Side-chain swaps in a nanobody against a DUF4159 domain-containing protein

The starting design is a 119-residue nanobody (VHH), modelled against a largely helical site on a DUF4159 domain-containing protein from a Verrucomicrobiota bacterium. Every structure and binding effect here is computed, not measured.

Target sequence, possibly a single domain of the protein: MSGAGNIILNDDEAAILRRYLLNGGFMMVDDFWGQTEWDGFCRAMKRVFPDREPVDLRRGHPIFHCLFNLPNDLSLQTPNMPFAVRNRNTGITWEDDHDGGNTREVHFRAIFDDKGRMMVIICHNTDNGDGWEEESSDPWFFSEFSEKKNYPLGFNIIFYAMTH

Starting nanobody: QVKLQESGGGLVQPGGSLRLSCASSVPSFSLSLMGWYRQAPGKQRELVAGIAIGGLTGYADSVKGRFTISRDDAKNTVFLQMNSLTTEDTAVYYCNARLLRRYGTDDYWGQGTQVTVSS

Predicted starting complex, target first:
Amino acid sequence: MSGAGNIILNDDEAAILRRYLLNGGFMMVDDFWGQTEWDGFCRAMKRVFPDREPVDLRRGHPIFHCLFNLPNDLSLQTPNMPFAVRNRNTGITWEDDHDGGNTREVHFRAIFDDKGRMMVIICHNTDNGDGWEEESSDPWFFSEFSEKKNYPLGFNIIFYAMTH
Amino acid sequence: QVKLQESGGGLVQPGGSLRLSCASSVPSFSLSLMGWYRQAPGKQRELVAGIAIGGLTGYADSVKGRFTISRDDAKNTVFLQMNSLTTEDTAVYYCNARLLRRYGTDDYWGQGTQVTVSS
């Protein structure tokens, strides 16, 4: 799911999503930035799981190490490709043009079922999906983000979801 | 149609070696996670080794130091070099390709090749 901060779910959509996730489904949420979009996402997800809150994942969590080992000091923040390219000489990776601030730090959060199975992985302040768009990638962006961050993380997420 | 075709399986004595190959017509092969999985009778299919873009590799603990995964992007082929084989390595070995999309994944499996380690 991309652009998750603008999602509005009606009761029927929320019920469908809840059923899917509780019955063994898995959802990745990506490419939403800042506090306003976080609050919008949380409002939508409260319709799905009124009784659950997103939980912060620390970099020691198996999802970062289960197939490929992502070093704890490797920043996993990826802006969209045009933003990254414009900022290649500054090193800025946070998309600060989103409302409400709070774009600087990438956060990985999850929602778990009652047995500890991860139902939702929430990638706030990062755009992994942009790293997987091979046909429109800038070669520098591909080398610095897609190869180093987005593909290894994406494969870890898929593998973790399949084995847990 | 996308096809994955394994070869190189067979019968080998304990301590021996085999090299498996998987020829692929997967689109965007160089961007895929190529993997080898195995399934022994009565057991679940398990990951053996994976290789991704940038030369990233991962191995199951049971095969680390004995097996080596590699790929040839020009030939769309992935390999598994299996050394110091034991009877515990007897299984059908499957080639897998996984492609990430923004809104999902594509997942392709070969038909498998039998590896039998027996004295």
């Amino acid at each position: 799911m991309s652009g998750a901060g603008n999602i509005i779910l009606n009761d029927d959509e929320a019920a469908i999503l809840r059923r899917y996730l509780l019955n063994g489904g898995f959802m990745m949420v990506d490419d939403f930035w800042g506090q306003t979009e976080w609050d919008g996402f949380c409002r939508a997800m409260k319709r799905v799981f009124p009784d659950r809150e997103p939980v912060d994942l620390r970099r020691g969590h198996p999802i970062f190490h289960c197939l490929f080992n992502l070093p704890n000091d490797l920043s996993l923040q990826t802006p969209n490709m045009p933003f990254a390219v414009r900022n290649r000489n500054t090193g800025i990776t946070w998309e600060d043009d989103h409302d409400g601030g709070n774009t600087r730090e990438v956060h990985f959060r999850a929602i778990f079922d009652d047995k500890g199975r991860m139902m939702v992985i929430i990638c706030h302040n990062t755009d992994n999906g942009d790293g997987w768009e091979e046909e429109s990638s800038d070669p520098w962006f591909f080398s610095e983000f897609s190869e180093k961050k987005n593909y290894p993380l994406g494969f870890n997420i898929i593998f973790y979801a399949m084995t847990h | 149609q996308v096809k994955l075709q394994e070869s190189g399986g067979g019968l080998v004595q304990p301590g021996g070696s085999l090299r498996l190959s998987c020829a692929s017509s997967v689109p965007s092969f160089s961007l895929s996670l190529m993997g080898w999985y195995r399934q022994a009778p009565g057991k679940q299919r398990e990951l053996v080794a994976g290789i991704a873009i940038g030369g990233l590799t991962g191995y199951a603990d049971s095969v680390k130091g004995r097996f080596t995964i590699s790929r040839d992007d020009a030939k769309n082929t992935v390999f598994l070099q299996m050394n110091s084989l034991t009877t515990e390595d007897t299984a059908v070995y499957y080639c897998n390709a996984r492609l990430l999309r923004r809104y999902g994944t594509d997942d392709y499996w070969g038909q498998g090749t039998q590896v039998t380690v027996s004295s």

Numbering runs sequentially along each chain and follows no antibody scheme. The binder's Leu33 in CDR1 and Ala52 and Leu56 in CDR2 cover a hydrophobic patch formed by the target's Leu67, Phe68, Pro152 and Phe155, while framework Leu47 meets target Phe159. Binder Leu31 and Ile53 lean against target Phe142 and Tyr151. From CDR3, Leu100 settles among aromatic rings and Arg102 reaches a cluster of acidic side chains. Each mutant is made from, and compared with, the best design so far, called the incumbent.

1. Would replacing the starting design with the L31R, L33T mutant improve binding? Prediction: No, a setback. In the incumbent, these CDR1 leucines lie against mostly nonpolar target surface, Leu31 at Glu134, Phe142 and Tyr151, and Leu33 at Leu67, Phe68 and Phe155. The mutant cannot be placed reliably on the target. Charged or smaller polar side chains plausibly cover those rings poorly, but the blame cannot be divided between the swaps.

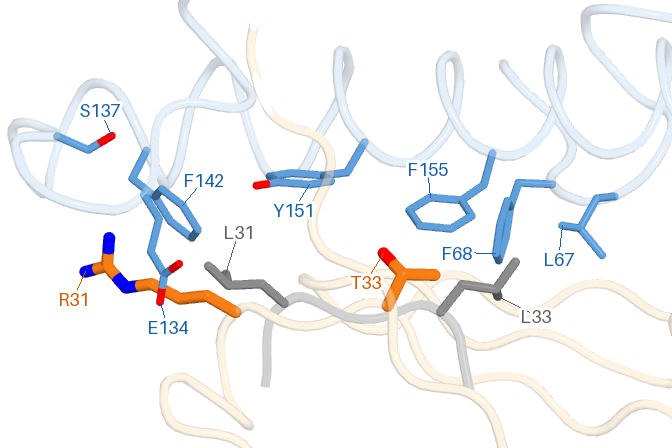
L31R and L33T, with old side chains gray, new ones orange and target residues blue, including Phe68, Phe142, Tyr151 and Phe155. The close-ups each come from a single predicted structure, whose polar contacts are dashed; the description keeps to bonds found in a majority of the models.

2. Does R102K improve binding, or is it a liability? Prediction: Neither; it's neutral. Binder Arg102 forms salt bridges with target Asp31, Asp127, Asp130 and Glu133, hydrogen-bonds to Ser2 and rests against Gly129. Lysine only grazes target Ser2, Asp130, Trp132 and Glu133. That so much contact can go without a predicted cost suggests that positive charge near this acidic cluster matters more than exact geometry. Arg102 stays.

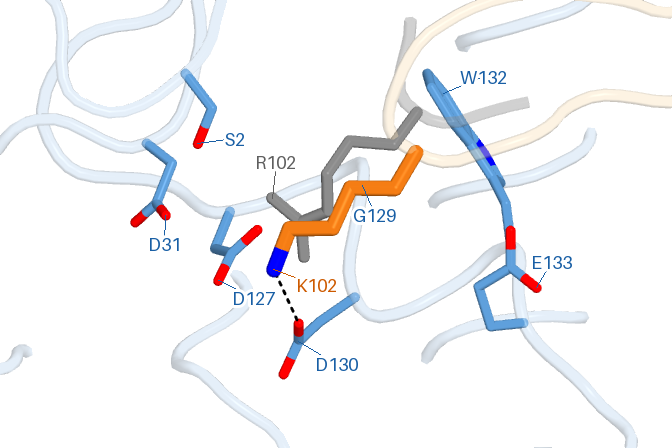
R102K among target Asp31, Asp127, Asp130 and Glu133.

3. In terms of binding, is the Y103F mutant an improvement or a regression? Prediction: Neither; it performs on par with the incumbent. Tyr103 in CDR3 just brushes target Ser2, and phenylalanine, which lacks the hydroxyl, makes no lasting target contact. The hydroxyl appears to contribute little at this edge of the interface, and the swap is not kept.

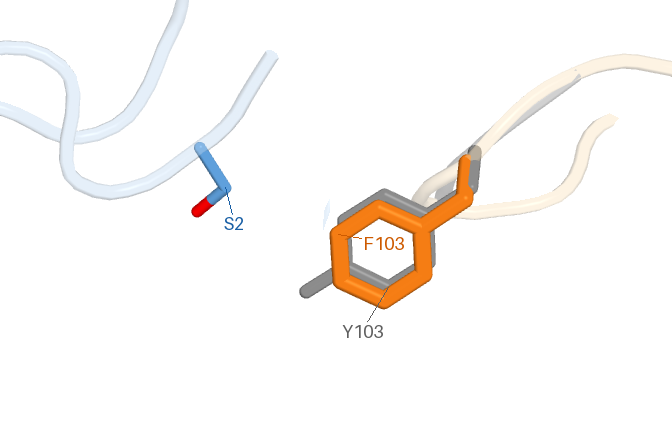
Y103F with target Ser2.

4. Would the L31K, L56T mutant bind better or worse than the incumbent? Prediction: Worse. The swaps remove the CDR1 leucine beside target Phe142 and Tyr151 and the CDR2 leucine beside target Phe68 and Pro152. No dependable bound arrangement emerges, so the new contacts are unknown. Lost hydrophobic surface is a reasonable explanation, though this pair alone does not show which swap is responsible.

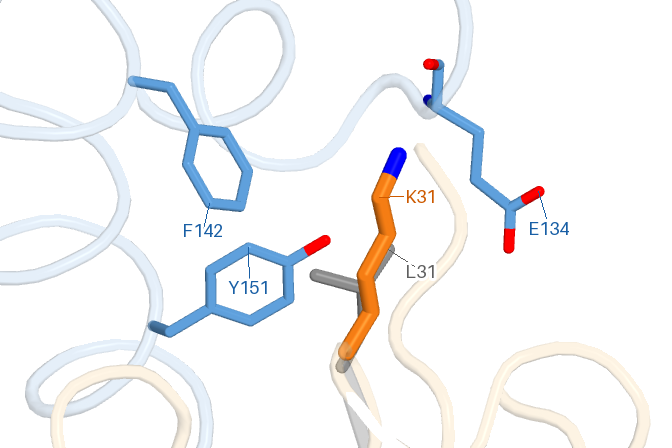
L31K with target Glu134, Phe142 and Tyr151.

5. Which direction does binding move with R102M? Prediction: Downward. Methionine still lies against target Gly129, but the salt bridges and the hydrogen bond to target Ser2 disappear. It is long and flexible like the tolerated lysine, yet uncharged, which points to charge as the thing this CDR3 position supplies.

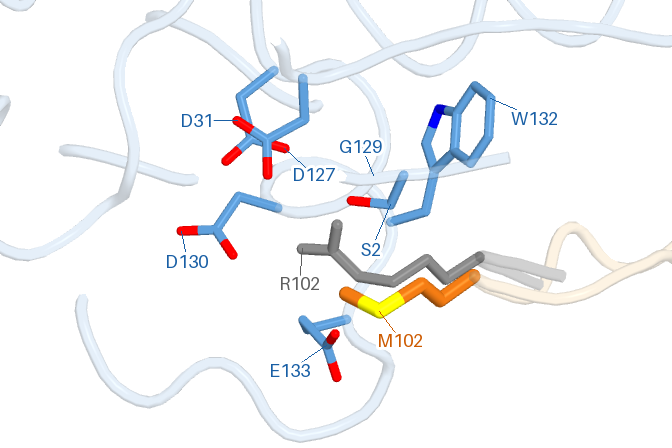
R102M with target Gly129 and the nearby Asp31, Asp127, Asp130 and Glu133.

6. Would trading the incumbent for the L31G mutant give a stronger binder? Prediction: No, it is a step back. Binder Leu31 fits against target Glu134, Phe142 and Tyr151, whereas glycine only skims Glu135, Tyr151 and Phe155. This lone swap shows that the position matters in the starting design. Glycine probably leaves the aromatic surface uncovered, and it may also loosen CDR1.

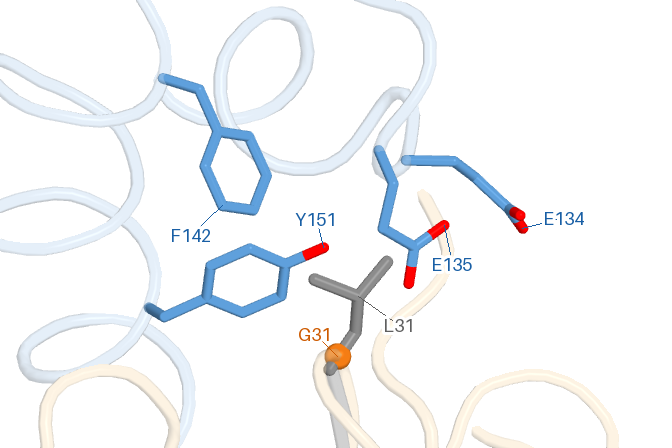
L31G with target Glu134, Glu135, Phe142 and Tyr151.

7. Does L100I help binding, or is it a liability? Prediction: It improves binding. Isoleucine keeps this CDR3 position's contacts with target Trp132, Tyr151, Gly154 and Phe155 and adds Ile158. Next door, binder Arg101 gains a salt bridge to target Glu134. The two side chains are the same size, but isoleucine branches closer to the backbone, which may seat the loop more favorably. L100I is carried forward in the new incumbent.

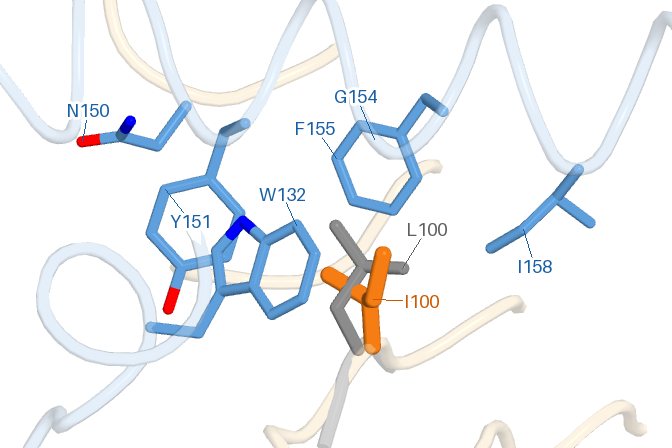
L100I among target Trp132, Tyr151, Gly154, Phe155 and Ile158.

8. Is the S32H, I53H mutant an advance or a regression in binding? Prediction: Neither; it is level with the incumbent. In CDR1, His32 makes the same faint contact with target Phe155 as serine does. In CDR2, His53 retains target Glu147 and Tyr151 but loses Phe142, and binder Leu31 slips off target Tyr151. The thinner contacts do not explain the even result. Neither swap is kept.

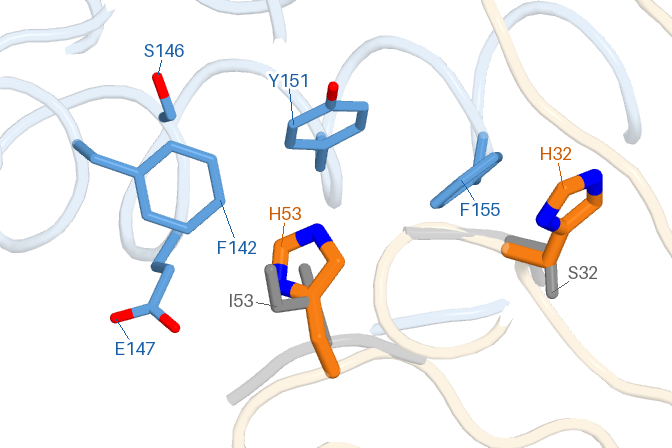
S32H and I53H with target Phe142, Glu147, Tyr151 and Phe155.

9. Would the L33A mutant bind the target better or worse? Prediction: Far worse than the incumbent. Binder Leu33 spans target Leu67, Phe68 and Phe155, and with alanine there the nanobody finds no convincing position on the target. A lone methyl group is presumably too short to reach across this hydrophobic patch, suggesting that position 33 is an anchor.

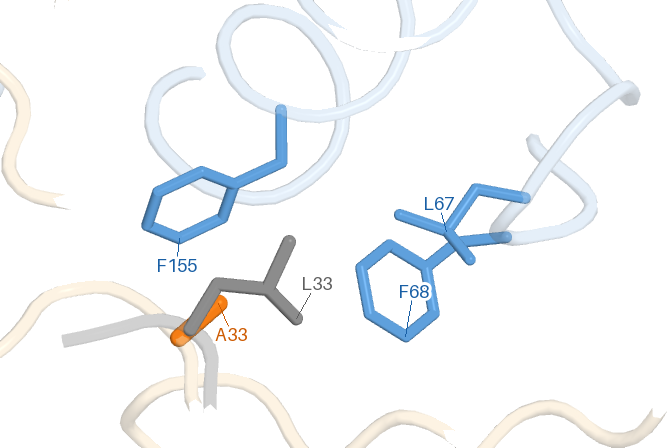
L33A, laid onto the earlier design's pose, with target Leu67, Phe68 and Phe155.

10. Which way does binding go with R102N? Prediction: Downward. Binder Asn102 stays against target Gly129 and hydrogen-bonds to Glu133, but a neutral amide cannot reproduce arginine's salt bridges. Taken with the lysine and methionine mutants, this suggests that polarity alone is not enough and that the acidic cluster favors a positive charge.

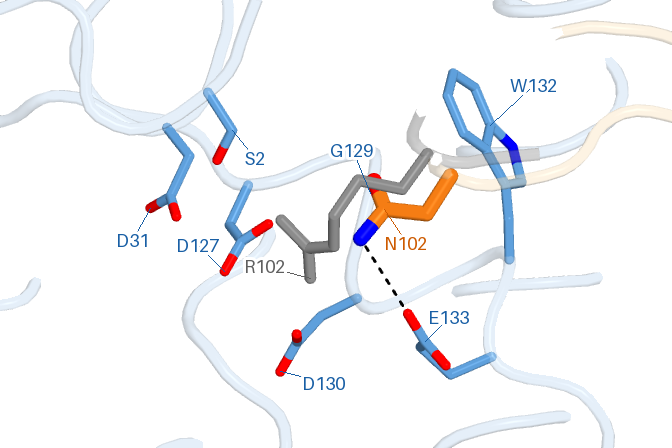
R102N with target Asp31, Asp127, Gly129, Asp130 and Glu133.

11. Would adopting the I53F mutant improve on the incumbent's binding? Prediction: No, a setback. Phenylalanine meets the same target residues as isoleucine, namely Phe142, Glu147 and Tyr151, while binder Leu31 loses touch with target Tyr151. That loss also occurs in the histidine pair, which holds level, so it is not a sufficient explanation. The larger ring may fit less comfortably, but the contacts leave the cause open.

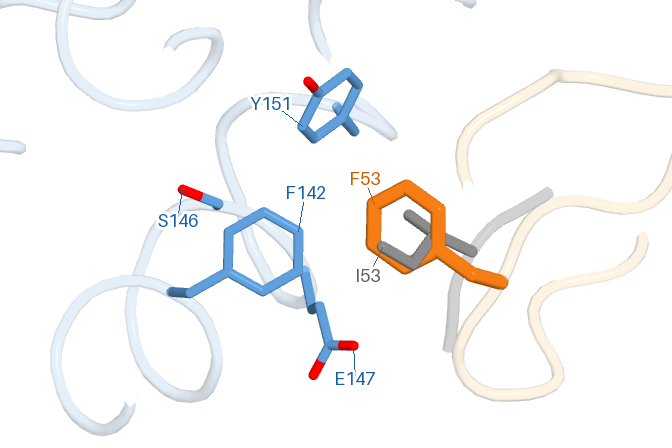
I53F with target Phe142, Ser146, Glu147 and Tyr151.

12. Do S32T and L33P together improve binding, or are they a liability? Prediction: They are a severe liability. Binder Ser32 hardly reaches target Phe155, whereas Leu33 is set firmly against the hydrophobic patch, and the mutant yields no trustworthy complex. Proline removes leucine's reach and constrains the backbone. Given L33A, it is the likelier cause, although S32T is not tested alone.

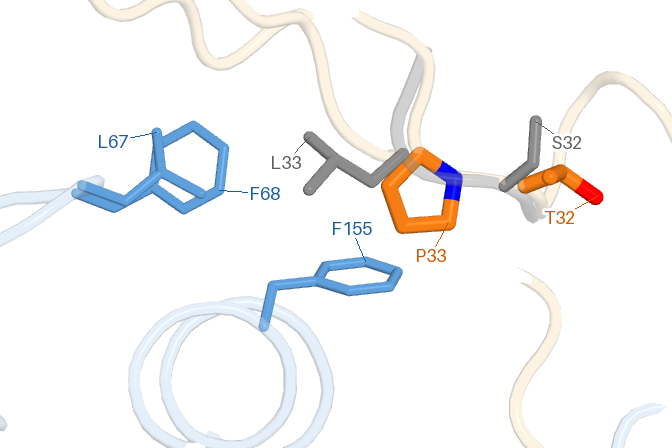
S32T and L33P, laid onto the earlier design's pose, with target Leu67, Phe68 and Phe155.

13. For binding, is the L33Y, R98M mutant an improvement or a regression? Prediction: An improvement. Binder Tyr33 keeps leucine's contacts with target Leu67, Phe68 and Phe155, now offering a ring to the phenylalanines. In CDR3, Met98 lies against target Phe155 and Ile158, where arginine reached Met162. An aromatic ring and an uncharged chain both plausibly suit this nonpolar surface, and this mutant cannot separate their effects. Both swaps join L100I in the incumbent.

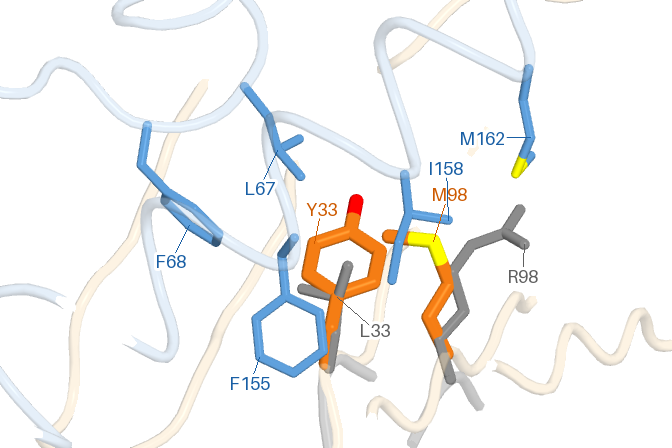
L33Y and R98M with target Leu67, Phe68, Phe155, Ile158 and Met162.

14. Would the A52L mutant bind better or worse than the incumbent? Prediction: Better. Alanine in CDR2 touches target Phe68 and Phe155, and leucine extends to Tyr151 and Pro152 as well, apparently filling spare room. Its neighbors shift too: binder Ser32 gains target Tyr151 and Phe155, and binder Tyr33 exchanges target Leu67 for Phe159. Binder Leu31 and Ile53 give up target Phe142 and Glu147, respectively. A52L is carried forward.

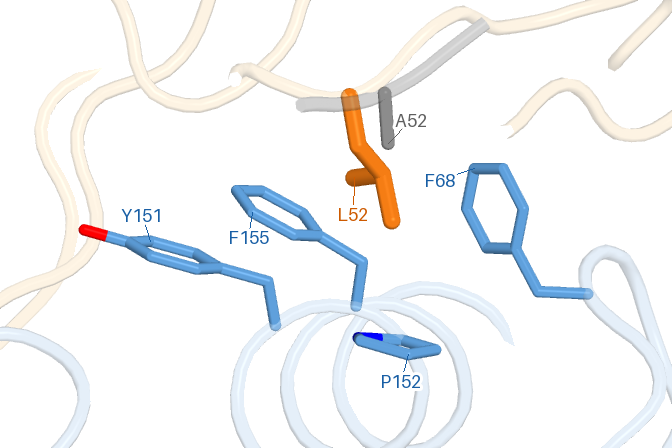
A52L among target Phe68, Tyr151, Pro152 and Phe155.

15. Which direction does binding move with Y33L? Prediction: Sharply downward. The restored leucine keeps target Phe68 and Phe155 but returns from Phe159 to Leu67. Binder Met98 also loses target Phe159, and binder Ser32 leaves target Tyr151 and Phe155. Contacts regained by binder Leu31 and Ile53 evidently do not compensate. This reversal isolates the value of Tyr33 once Leu52 and Met98 are present, perhaps because the three fit the patch as a unit. Tyr33 stays.

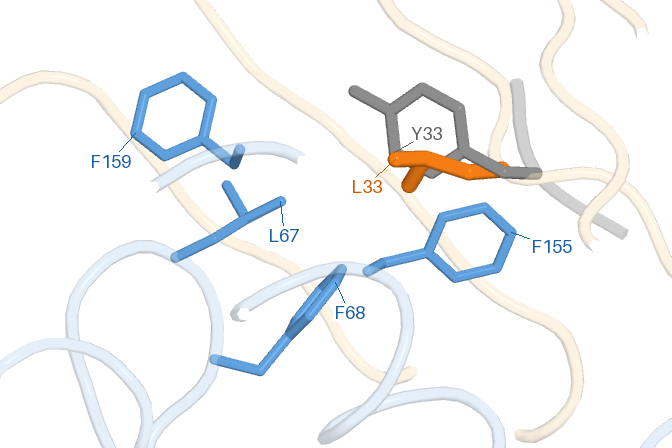
Y33L with target Leu67, Phe68, Phe155 and Phe159.

16. Would exchanging the incumbent for the L56S mutant improve binding? Prediction: No, it's a lateral change. Leu56 in CDR2 rests on target Phe68 and Pro152, while serine makes only glancing contact with Phe68. Elsewhere, binder Met98 picks up target Ile158. Either that gain offsets the loss, or position 56 contributes little with Leu52 covering the same target residues. The incumbent keeps Leu56.

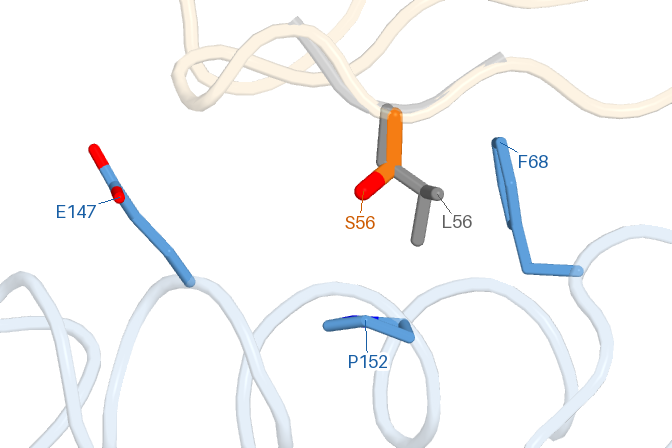
L56S with target Phe68, Glu147 and Pro152.

17. Does pairing L99K with I100L improve binding, or is it a liability? Prediction: Neither; it's neutral. Binder Leu99 has no persistent target contact, whereas Lys99 forms a salt bridge with target Glu134. Leu100 keeps all of isoleucine's target partners, including Ile158, and binder Tyr103 settles against target Ser2. The new bridge might balance a cost of restoring leucine, or both swaps might matter little in this setting. Neither is adopted.

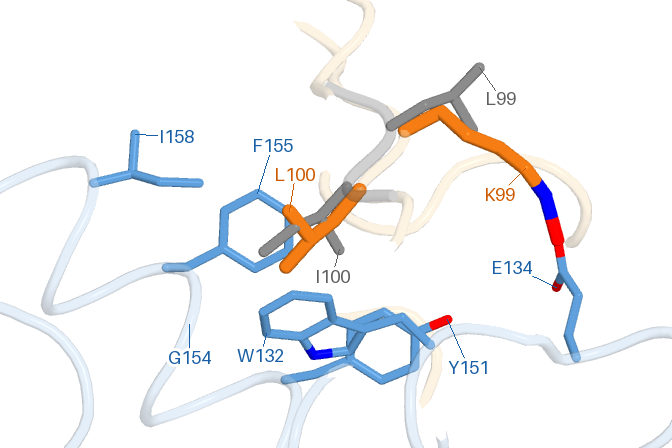
L99K and I100L with target Trp132, Glu134, Tyr151, Phe155 and Ile158.

The best design overall is mutant 14, which carries L33Y, A52L, R98M and L100I. It is predicted to bind far better than the starting design, and its interface is modelled with confidence.

Final nanobody: QVKLQESGGGLVQPGGSLRLSCASSVPSFSLSYMGWYRQAPGKQRELVAGILIGGLTGYADSVKGRFTISRDDAKNTVFLQMNSLTTEDTAVYYCNAMLIRRYGTDDYWGQGTQVTVSS

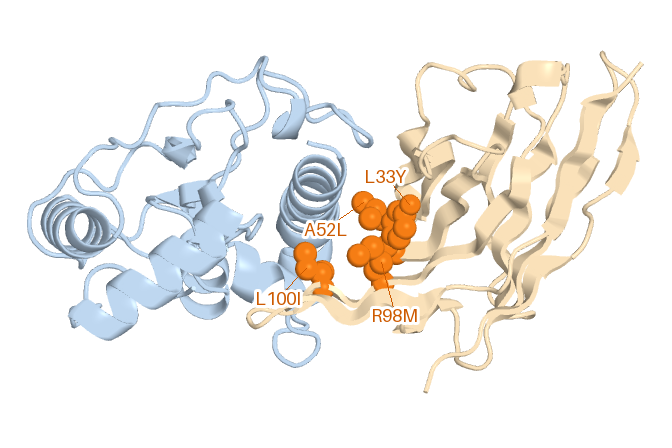
The whole final complex, with the target pale blue, the binder pale orange and the side chains that differ from the start as orange spheres.

What does this target want from a binder? The predictions favor close hydrophobic coverage of target Phe68, Tyr151, Phe155 and Phe159. On the binder, that means tyrosine at 33, leucine at 52 and a branched aliphatic side chain at 100, where isoleucine beats leucine as a lone swap. Met98 fits the same surface, although its own contribution is never isolated. The predictions also favor a positive charge at binder position 102, arginine or lysine, facing target Asp31, Asp127, Asp130 and Glu133.

The binder changes expected to weaken binding are a neutral residue at 102, alanine and probably proline at 33, a return to Leu33 alongside Leu52 and Met98, and phenylalanine at 53. Leu31 is best retained, since every mutant replacing it is predicted to fare worse, though all are made from the starting design. Serine at 56 and phenylalanine at 103 appear tolerated, with no predicted gain.